# Minibinder notes: YfiR family protein

The target is a YfiR family protein from Pseudomonadota.

Target sequence: MKTALIYKLTKFVTWPERSAGMAPMFVLCVMGGEEMHDALQVLENRQVNNRSIRLLFLDSAEQEMEQCQLVYFSRNGRARIATYLGRLRDSATLTVGDAEGFAGDGGMVEITQHGRRLGFDINLSSAKRSGLSLAAPLLDLANIVEAP

Starting binder sequence: NRIRERLGDERLYRLWRKVALYRWLFEGASFDKTVPGLTAEEAREDIEALARKHGVPVSPGEIDLLVRVTLDYFA

Predicted complex (target, then binder):
Amino acid sequence: MKTALIYKLTKFVTWPERSAGMAPMFVLCVMGGEEMHDALQVLENRQVNNRSIRLLFLDSAEQEMEQCQLVYFSRNGRARIATYLGRLRDSATLTVGDAEGFAGDGGMVEITQHGRRLGFDINLSSAKRSGLSLAAPLLDLANIVEAP
Amino acid sequence: NRIRERLGDERLYRLWRKVALYRWLFEGASFDKTVPGLTAEEAREDIEALARKHGVPVSPGEIDLLVRVTLDYFA
């Protein structure tokens, strides 16, 4: 379920042209969420902006985070989300998380649940600061979070 | 466009597009297109929630039409 949602989300995001032209692959990174690793493997058959997806699992990686076009922070991941968001602040990297408060803490897209209804909290200022553009149809469905 | 013609109103078509996008994003099991198992009750909940969120007035008959169009689309 979340695997498909993360992929579909990329269809509404535009990365800066310099970022898109520098990497041969779309590097989709995952922090935590070992339970999703097998399900995430199906994404390597798919493309974002005519680049094949390459998965990178950051829990076992030695600081390869700067390669990422997207980082998914699982709520079952490490408590150091704020540190990693700080490291990505100047990168054109989409940050997605499902921990409560992720968007308020500077993450770009928080997957939320209110009762049985899923949604997005989007920190639009954070996305714009990183040079990312989010399409209007996505923003129409989201709750826009006003946070630094 | 067959959906626009069935709805007959730009307001309803724009609302339907939000409903269809929401359902595909959050409830679609596949990467591609189908949303298996959508019920009339679920479609009505989505329509009502999104109409409230965007301040779109809809009559009971318009809601019924939107439900039918949505179920047909994802069938």
């Amino acid at each position: 379920m979340k695997t498909a949602l993360i992929y579909k989300l990329t269809k509404f995001v535009t990365w800066p042209e310099r970022s898109a032209g520098m990497a041969p692959m779309f590097v989709l990174c995952v922090m935590g969420g070992e339970e999703m690793h097998d399900a995430l493997q199906v994404l390597e058959n798919r493309q974002v902006n005519n680049r094949s997806i390459r998965l990178l699992f950051l829990d076992s990686a030695e600081q390869e985070m700067e390669q990422c076009q997207l980082v998914y922070f699982s709520r079952n991941g490490r408590a150091r989300i704020a540190t990693y968001l700080g490291r990505l602040r100047d990168s054109a990297t989409l940050t997605v998380g499902d921990a409560e408060g992720f968007a308020g803490d500077g993450g770009m897209v928080e997957i939320t649940q209110h009762g049985r209804r899923l949604g997005f909290d989007i920190n639009l200022s954070s996305a714009k600061r990183s040079g990312l553009s989010l399409a209007a149809p996505l923003l129409d469905l989201a709750n826009i979070v006003e946070a630094p | 466009n067959r959906i626009r013609e069935r709805l007959g109103d730009e307001r309803l078509y724009r609302l339907w597009r939000k409903v269809a996008l929401y359902r595909w994003l959050f409830e679609g099991a596949s990467f591609d297109k189908t949303v298996p198992g959508l019920t009339a009750e679920e479609a009505r909940e989505d329509i009502e929630a999104l109409a409230r969120k965007h301040g779109v007035p809809v009559s009971p008959g318009e809601i019924d039409l939107l439900v039918r169009v949505t179920l047909d689309y994802f069938a």

Every structure below was modelled, and each change in binding was likewise computed, not observed in an experiment.

## Helix 2 and the loop after it

The first mutant carried Leu21→Ala. Leu21 sat on the binder's helix 2 and packed against Phe12, Pro137 and Leu141 of the target, a wholly nonpolar trio. The mutation was predicted to destabilize the complex severely, and the starting design stayed the baseline. The model no longer settled on a dependable placement for the binder, so no new contacts could be read. Alanine is nonpolar too, but much smaller, and probably left those three target residues poorly covered.

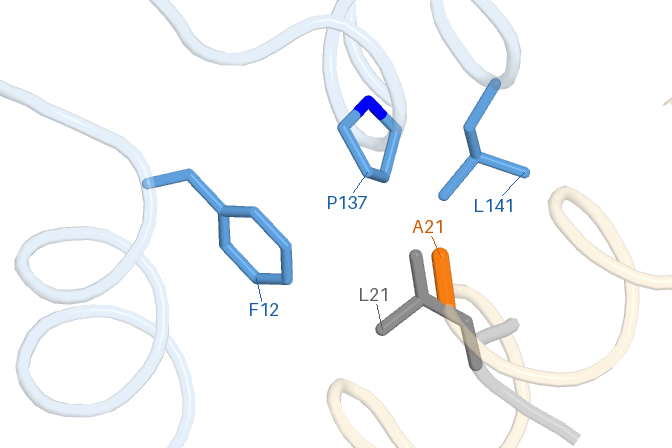
Leu21→Ala, with the old side chain in gray, the new one in orange and target residues Phe12, Pro137 and Leu141 in blue. Dashes in these pictures mark polar contacts in a single prediction; the discussion ignores those that don't recur across predictions.

The next mutant was Asp32→Glu, in the loop that follows helix 2. Asp32 had no lasting contact with the target. Predicted binding was essentially unchanged, and the baseline was kept. Glu32 found no steady partner either. The mutation kept the negative charge and added only a little length, which fits the flat result.

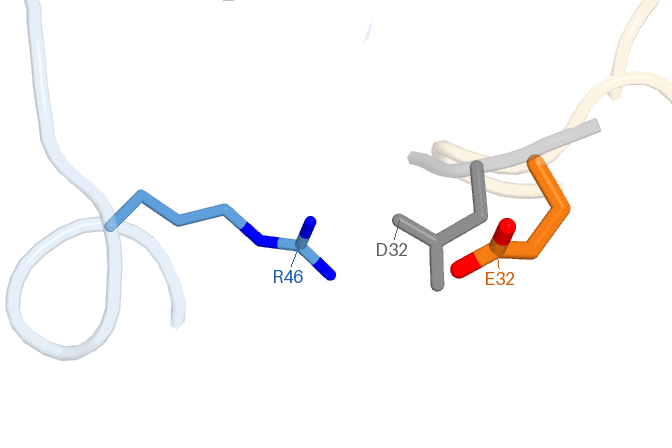
Asp32→Glu in the loop after helix 2, with target residue Arg46 drawn.

Leu25→Tyr came next, one helical turn on from Leu21. In the baseline, Leu25 packed on target Leu5 and on the carbon chain of target Lys8. By the model, this mutant was far less likely to bind, and it was dropped. Once again the binder had no trustworthy placement, so there was no new interface to describe. Tyrosine is bulkier than leucine and carries a polar hydroxyl, and either feature may have suited this nonpolar contact badly.

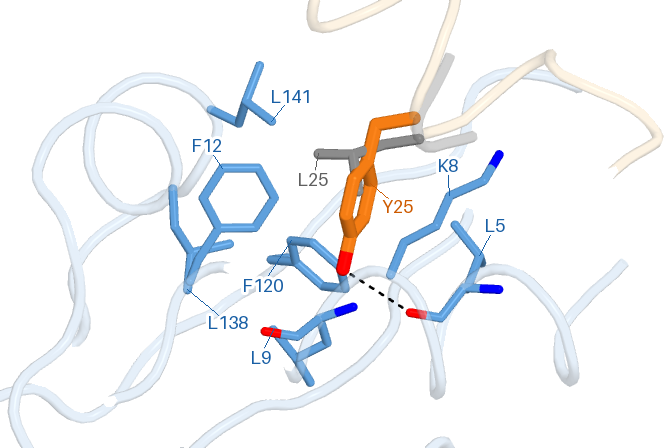
Leu25→Tyr, with target residues Leu5, Lys8, Leu9, Phe12, Phe120, Leu138 and Leu141 drawn.

## Around Arg117 and Arg46

On helix 3 of the binder, Glu45→Asp was tried. Glu45 had made only slight contact with target Arg117. The model saw no real difference in binding, and the baseline stood. Asp45 now formed a hydrogen bond to Arg117 through its backbone, not its side chain. Both residues are acidic, so the charge offered to this basic part of the target was the same before and after.

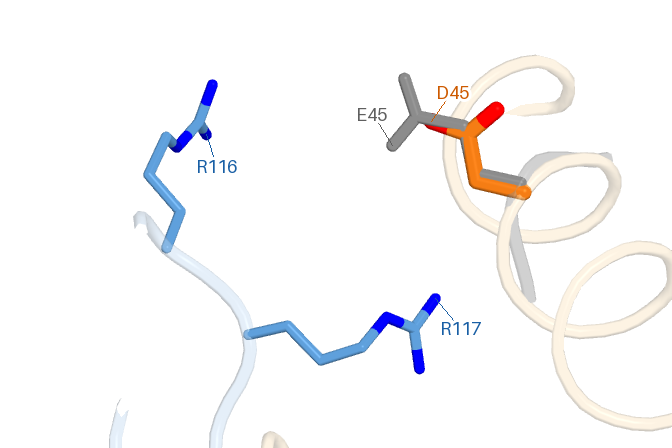
Glu45→Asp on helix 3, with target residues Arg116 and Arg117 drawn.

The following mutant combined Leu21→Phe/Phe31→Tyr/Ala49→Lys. Leu21 still covered Phe12, Pro137 and Leu141. Phe31, in the loop after helix 2, packed on target Ala4, Tyr7, Val42, Leu43 and Arg46, while Ala49 on helix 3 grazed Arg117. Together the three mutations were predicted to weaken binding, so none was carried forward. Phe21 kept all three of leucine's partners, but Tyr31 held on to Arg46 alone, and Lys49 had no steady contact. Elsewhere, the binder's Tyr22 stopped packing on Arg117, its Trp24 lost Lys11, and its Arg23 came close to the like-charged Arg117. The added hydroxyl of Tyr31 may have sat poorly in a largely nonpolar site, though the three mutations cannot be separated here.

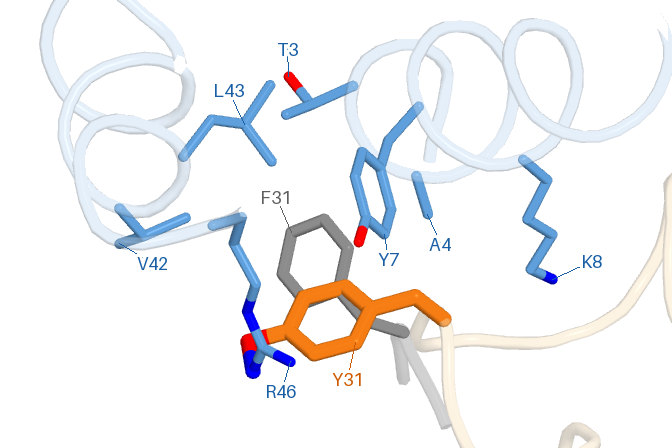
Phe31→Tyr from the triple mutant, with target residues Thr3, Ala4, Tyr7, Lys8, Val42, Leu43 and Arg46 drawn.

## The Asp140 end

Another triple mutant, Lys18→Glu/Ala29→Asp/Ser30→Gly, touched both ends of the helix 2 contact. Lys18 formed a salt bridge with target Asp140. Ala29 lay lightly against target Ala4, and Ser30 made a hydrogen bond to target Lys8 through its backbone. The combination was less likely to bind, by the model, and the baseline did not move. Glu18 packed on Leu141 instead of pairing with Asp140, Asp29 had no steady contact, and Gly30 preserved the backbone bond. The whole binder also shifted, costing Tyr22 its packing on Leu141 and both Lys53 and His54 their hydrogen bonds to the target's backbone. Replacing a positive charge with a negative one opposite Asp140 is a plausible cause, but the other two mutations may have contributed.

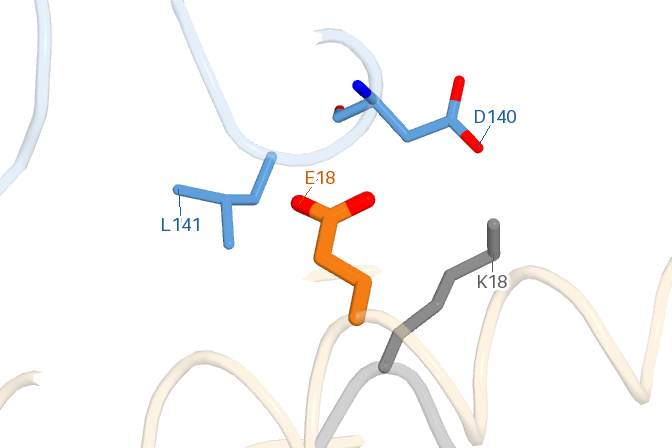
Lys18→Glu from the triple mutant, with target residues Asp140 and Leu141 drawn.

Lys53→Tyr tested the same end from helix 3. Lys53 packed on target Leu141, and its side chain made a hydrogen bond to the backbone of Ala142. Predicted binding was about level with the baseline, which was retained. Tyr53 lost both contacts and only brushed His114 and Asn143. Meanwhile the binder's Arg14 and Arg17 formed salt bridges with Asp140, and Lys18 exchanged its own salt bridge for a hydrogen bond to that residue's backbone. Tyr22 gave up its contacts with Leu118 and Leu141. The new positive partners for Asp140 may have made up for what was lost.

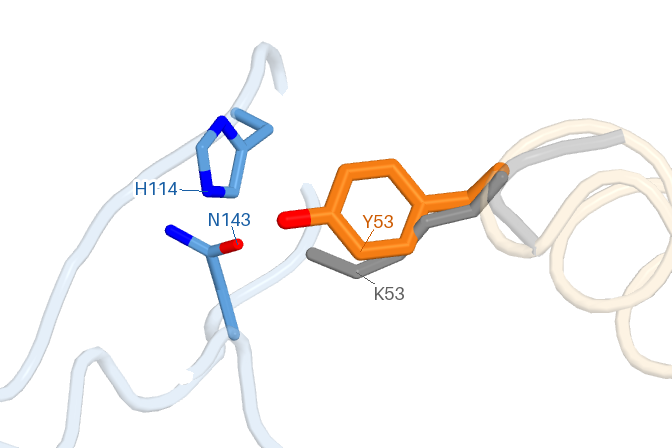
Lys53→Tyr, with the old binder laid onto the new pose and target residues His114 and Asn143 drawn.

## Back to Leu21, and out to helix 4

Leu21→Met returned to the residue that covered Phe12, Pro137 and Leu141. The mutant was predicted to bind less well than the baseline and was set aside. Met21 reached the same three target residues, while nearby Tyr22 lost its packing on Leu141. Methionine is nonpolar but longer and more flexible than leucine, so it may have filled the site less neatly.

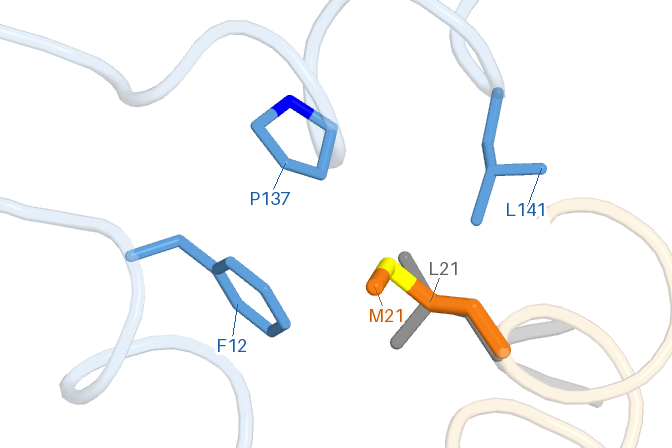
Leu21→Met, with target residues Phe12, Pro137 and Leu141 drawn.

Leu65→Arg lay on helix 4, where Leu65 made no steady contact with the target. This mutation was predicted to stabilize the complex, and it became part of the new baseline. Arg65 did not reach the target either. At the interface, Leu25 gained packing on Phe120, whereas Ser30 lost its backbone hydrogen bond to Lys8 and Phe31 lost Val42. These mixed changes do not explain the gain.

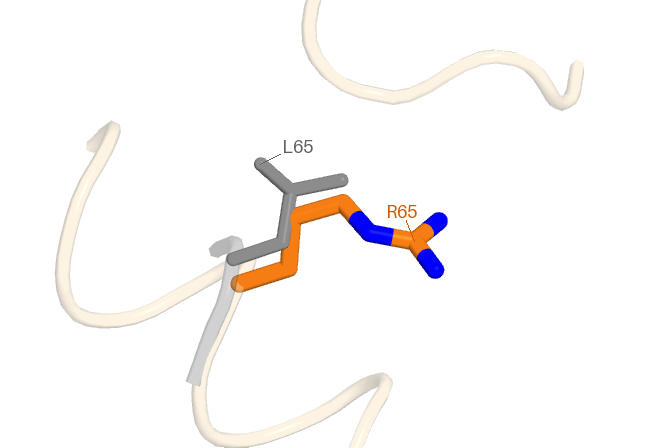
Leu65→Arg on helix 4, with no target residue close enough to be drawn.

On that new baseline, Ala29→Ser was tried in the loop after helix 2. Ala29 now had no steady target contact. Predicted binding was reduced, and the mutation was not kept. Ser29 only skimmed Lys8. Gly28 gained a backbone hydrogen bond to Lys8, but Leu25 lost Phe120 and Leu50, on helix 3, lost its packing on Leu141. The loss of nonpolar contact may have outweighed the added hydrogen bond.

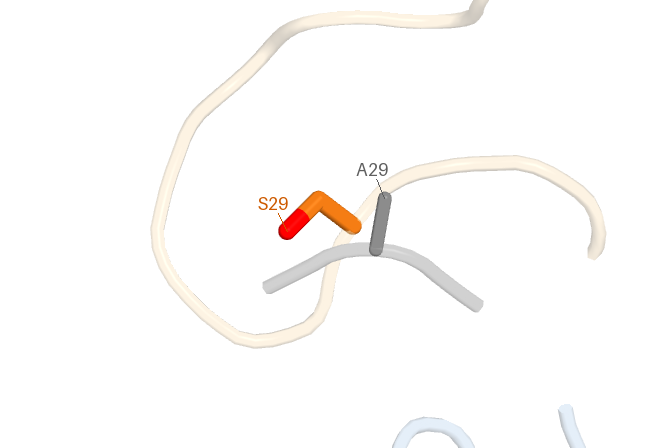
Ala29→Ser on the Leu65→Arg background, with no target residue close enough to be drawn.

## Leu25 again, and residues off the interface

Leu25→Gln replaced the side chain that now packed on Leu5, Lys8 and Phe120 of the target. The model judged this mutant much less likely to bind, and the baseline held. As with tyrosine at this position, no reliable placement emerged. Glutamine is close to leucine in size but polar, which probably made it a poor match for Leu5 and Phe120.

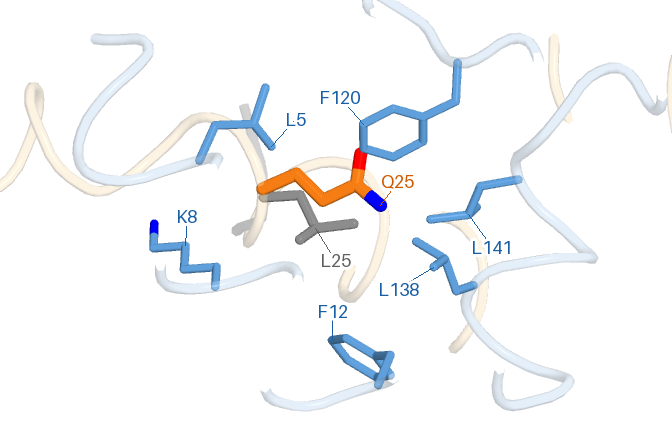
Leu25→Gln, with the mutant laid onto the earlier design's pose and target residues Leu5, Lys8, Phe12, Phe120, Leu138 and Leu141 drawn.

Glu5→Arg/Trp16→Phe/Ile63→Val changed helices 1, 2 and 4 at positions with no steady target contact. The triple mutant was predicted to weaken binding and went no further. None of the new residues met the target. Ser30 regained its backbone hydrogen bond to Lys8, but Tyr22 lost its packing on Arg117 and Leu50 lost Leu141. Those losses are consistent with the result, though they do not show which mutation was responsible.

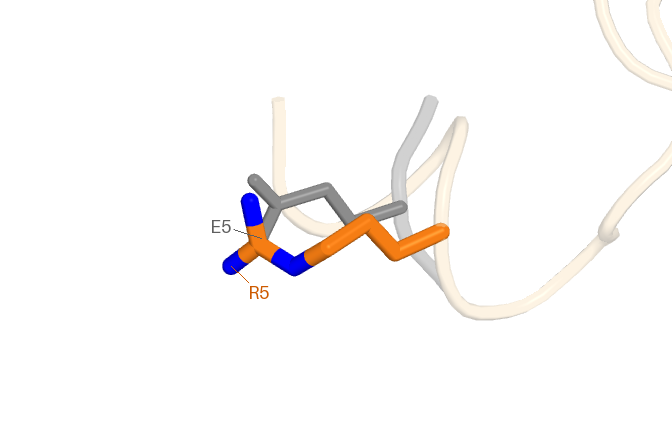
Glu5→Arg from the triple mutant, with no target residue close enough to be drawn.

## The end of helix 2

Asn1→Ser/Arg23→Ala/Ala29→Ser brought serine back to position 29, alongside changes at the binder's first residue and on helix 2. None of the three original residues had a steady target contact. Predicted binding was improved, and all three mutations joined the baseline. Ser1 and Ala23 stayed clear of the target, and Ser29 only grazed Ala4. Tyr22 gained a hydrogen bond to Arg117, Ser30 regained its backbone bond to Lys8, and Phe31 regained Val42, while Leu25 lost Phe120. Removing a positive charge at position 23 may have eased matters near Arg117, but the mutations were not tested apart.

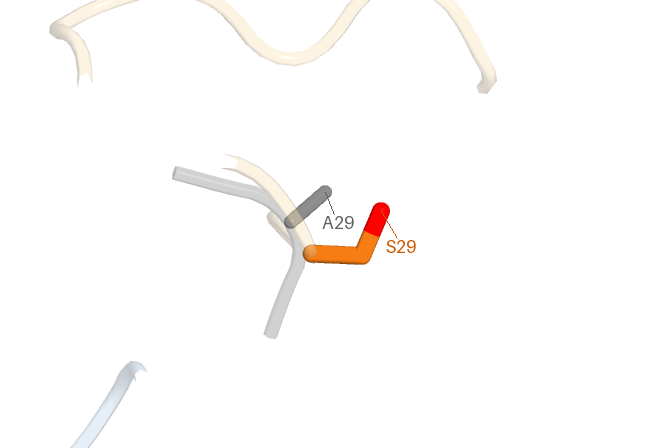
Ala29→Ser from the triple mutant, with no target residue close enough to be drawn.

Glu27→Arg followed, near the end of helix 2. Glu27 had no steady contact with the target. The mutant was more likely to bind, by the model, and became the baseline. Arg27 lay close to target Arg117, where two positive charges would be expected to repel. Tyr22 gained packing on Leu118 but lost its hydrogen bond to Arg117. The contacts therefore leave the improvement unexplained.

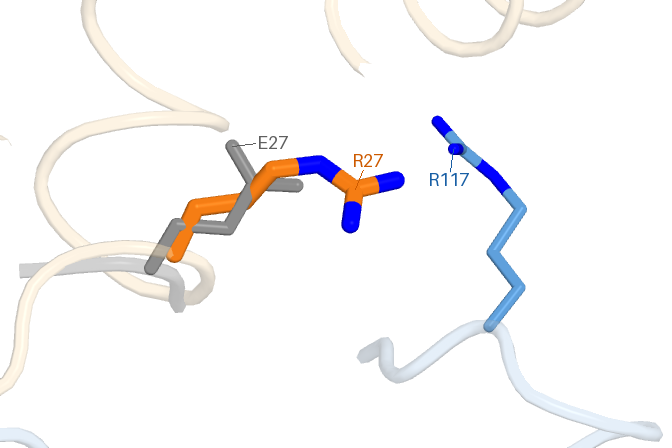
Glu27→Arg near the end of helix 2, with target residue Arg117 drawn.

Arg14→Ala/Ile47→Val/Pro60→Glu then altered helices 2, 3 and 4, again at positions without a steady target contact. Predicted binding was practically the same, and the baseline remained in place. Ala14, Val47 and Glu60 were equally remote, and the rest of the interface kept its contacts, in line with the neutral result.

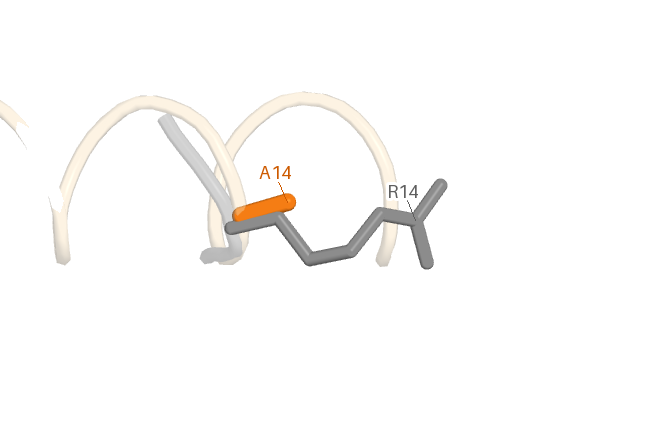
Arg14→Ala from the triple mutant, with no target residue close enough to be drawn.

Ser29→Ala reversed one of the mutations carried in the baseline. Ser29 barely met target Ala4. The model found no meaningful change, so serine was left in place. Ala29 met Ala4 just as lightly, and Gly28 gained a backbone hydrogen bond to Lys8. With so little contact from either side chain, a small effect is unsurprising.

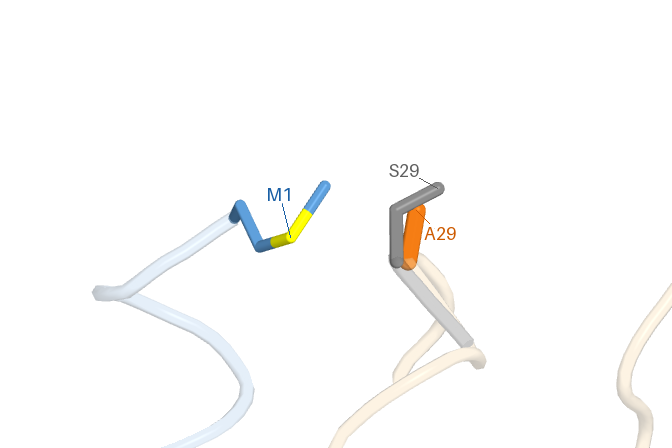
Ser29→Ala, with target residue Met1 drawn.

The best design overall was therefore the Glu27→Arg mutant, which also carried Asn1→Ser, Arg23→Ala, Ala29→Ser and Leu65→Arg. It was predicted to bind far better than the starting design.

Final binder sequence: SRIRERLGDERLYRLWRKVALYAWLFRGSSFDKTVPGLTAEEAREDIEALARKHGVPVSPGEIDRLVRVTLDYFA

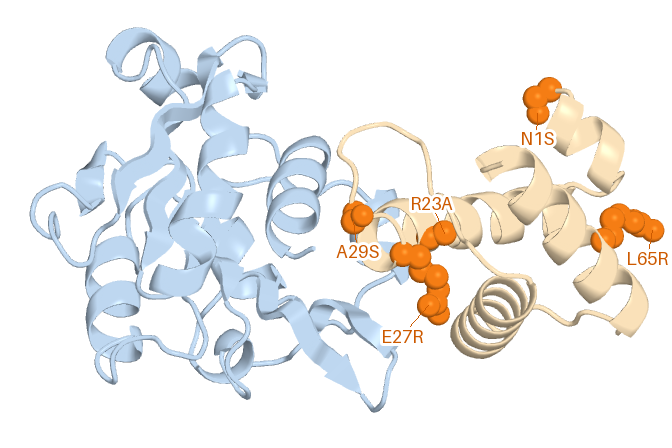
The whole final complex, with the target in pale blue, the binder in pale orange and the side chains that differ from the start as orange spheres.

## What this target wants from a binder

The predictions favor a nonpolar helix 2 face. Leucine at position 21 is the clearest preference: alanine was much worse, methionine was worse, and phenylalanine appeared only in a weaker triple mutant. Position 25 also favors leucine, since both tyrosine and glutamine were strongly disfavored. Phe31 fills a mostly nonpolar site, and keeping it is sensible, although tyrosine was never tested there alone.

Near Asp140, a positive side chain such as Lys18 makes chemical sense, and an acidic one is best avoided, with the caution that Lys18→Glu came with two other mutations. Lys53 seems replaceable, at least by tyrosine. Asp46 forms a salt bridge with Arg117 in the final model, but it was never mutated.

Away from the main contacts, arginine was favored at positions 65 and 27 for reasons the contacts do not reveal. Position 29 depended on its surroundings: serine was unfavorable in one background and no different from alanine in another. The predictions thus favor protecting the leucine contacts first, then testing peripheral mutations one at a time.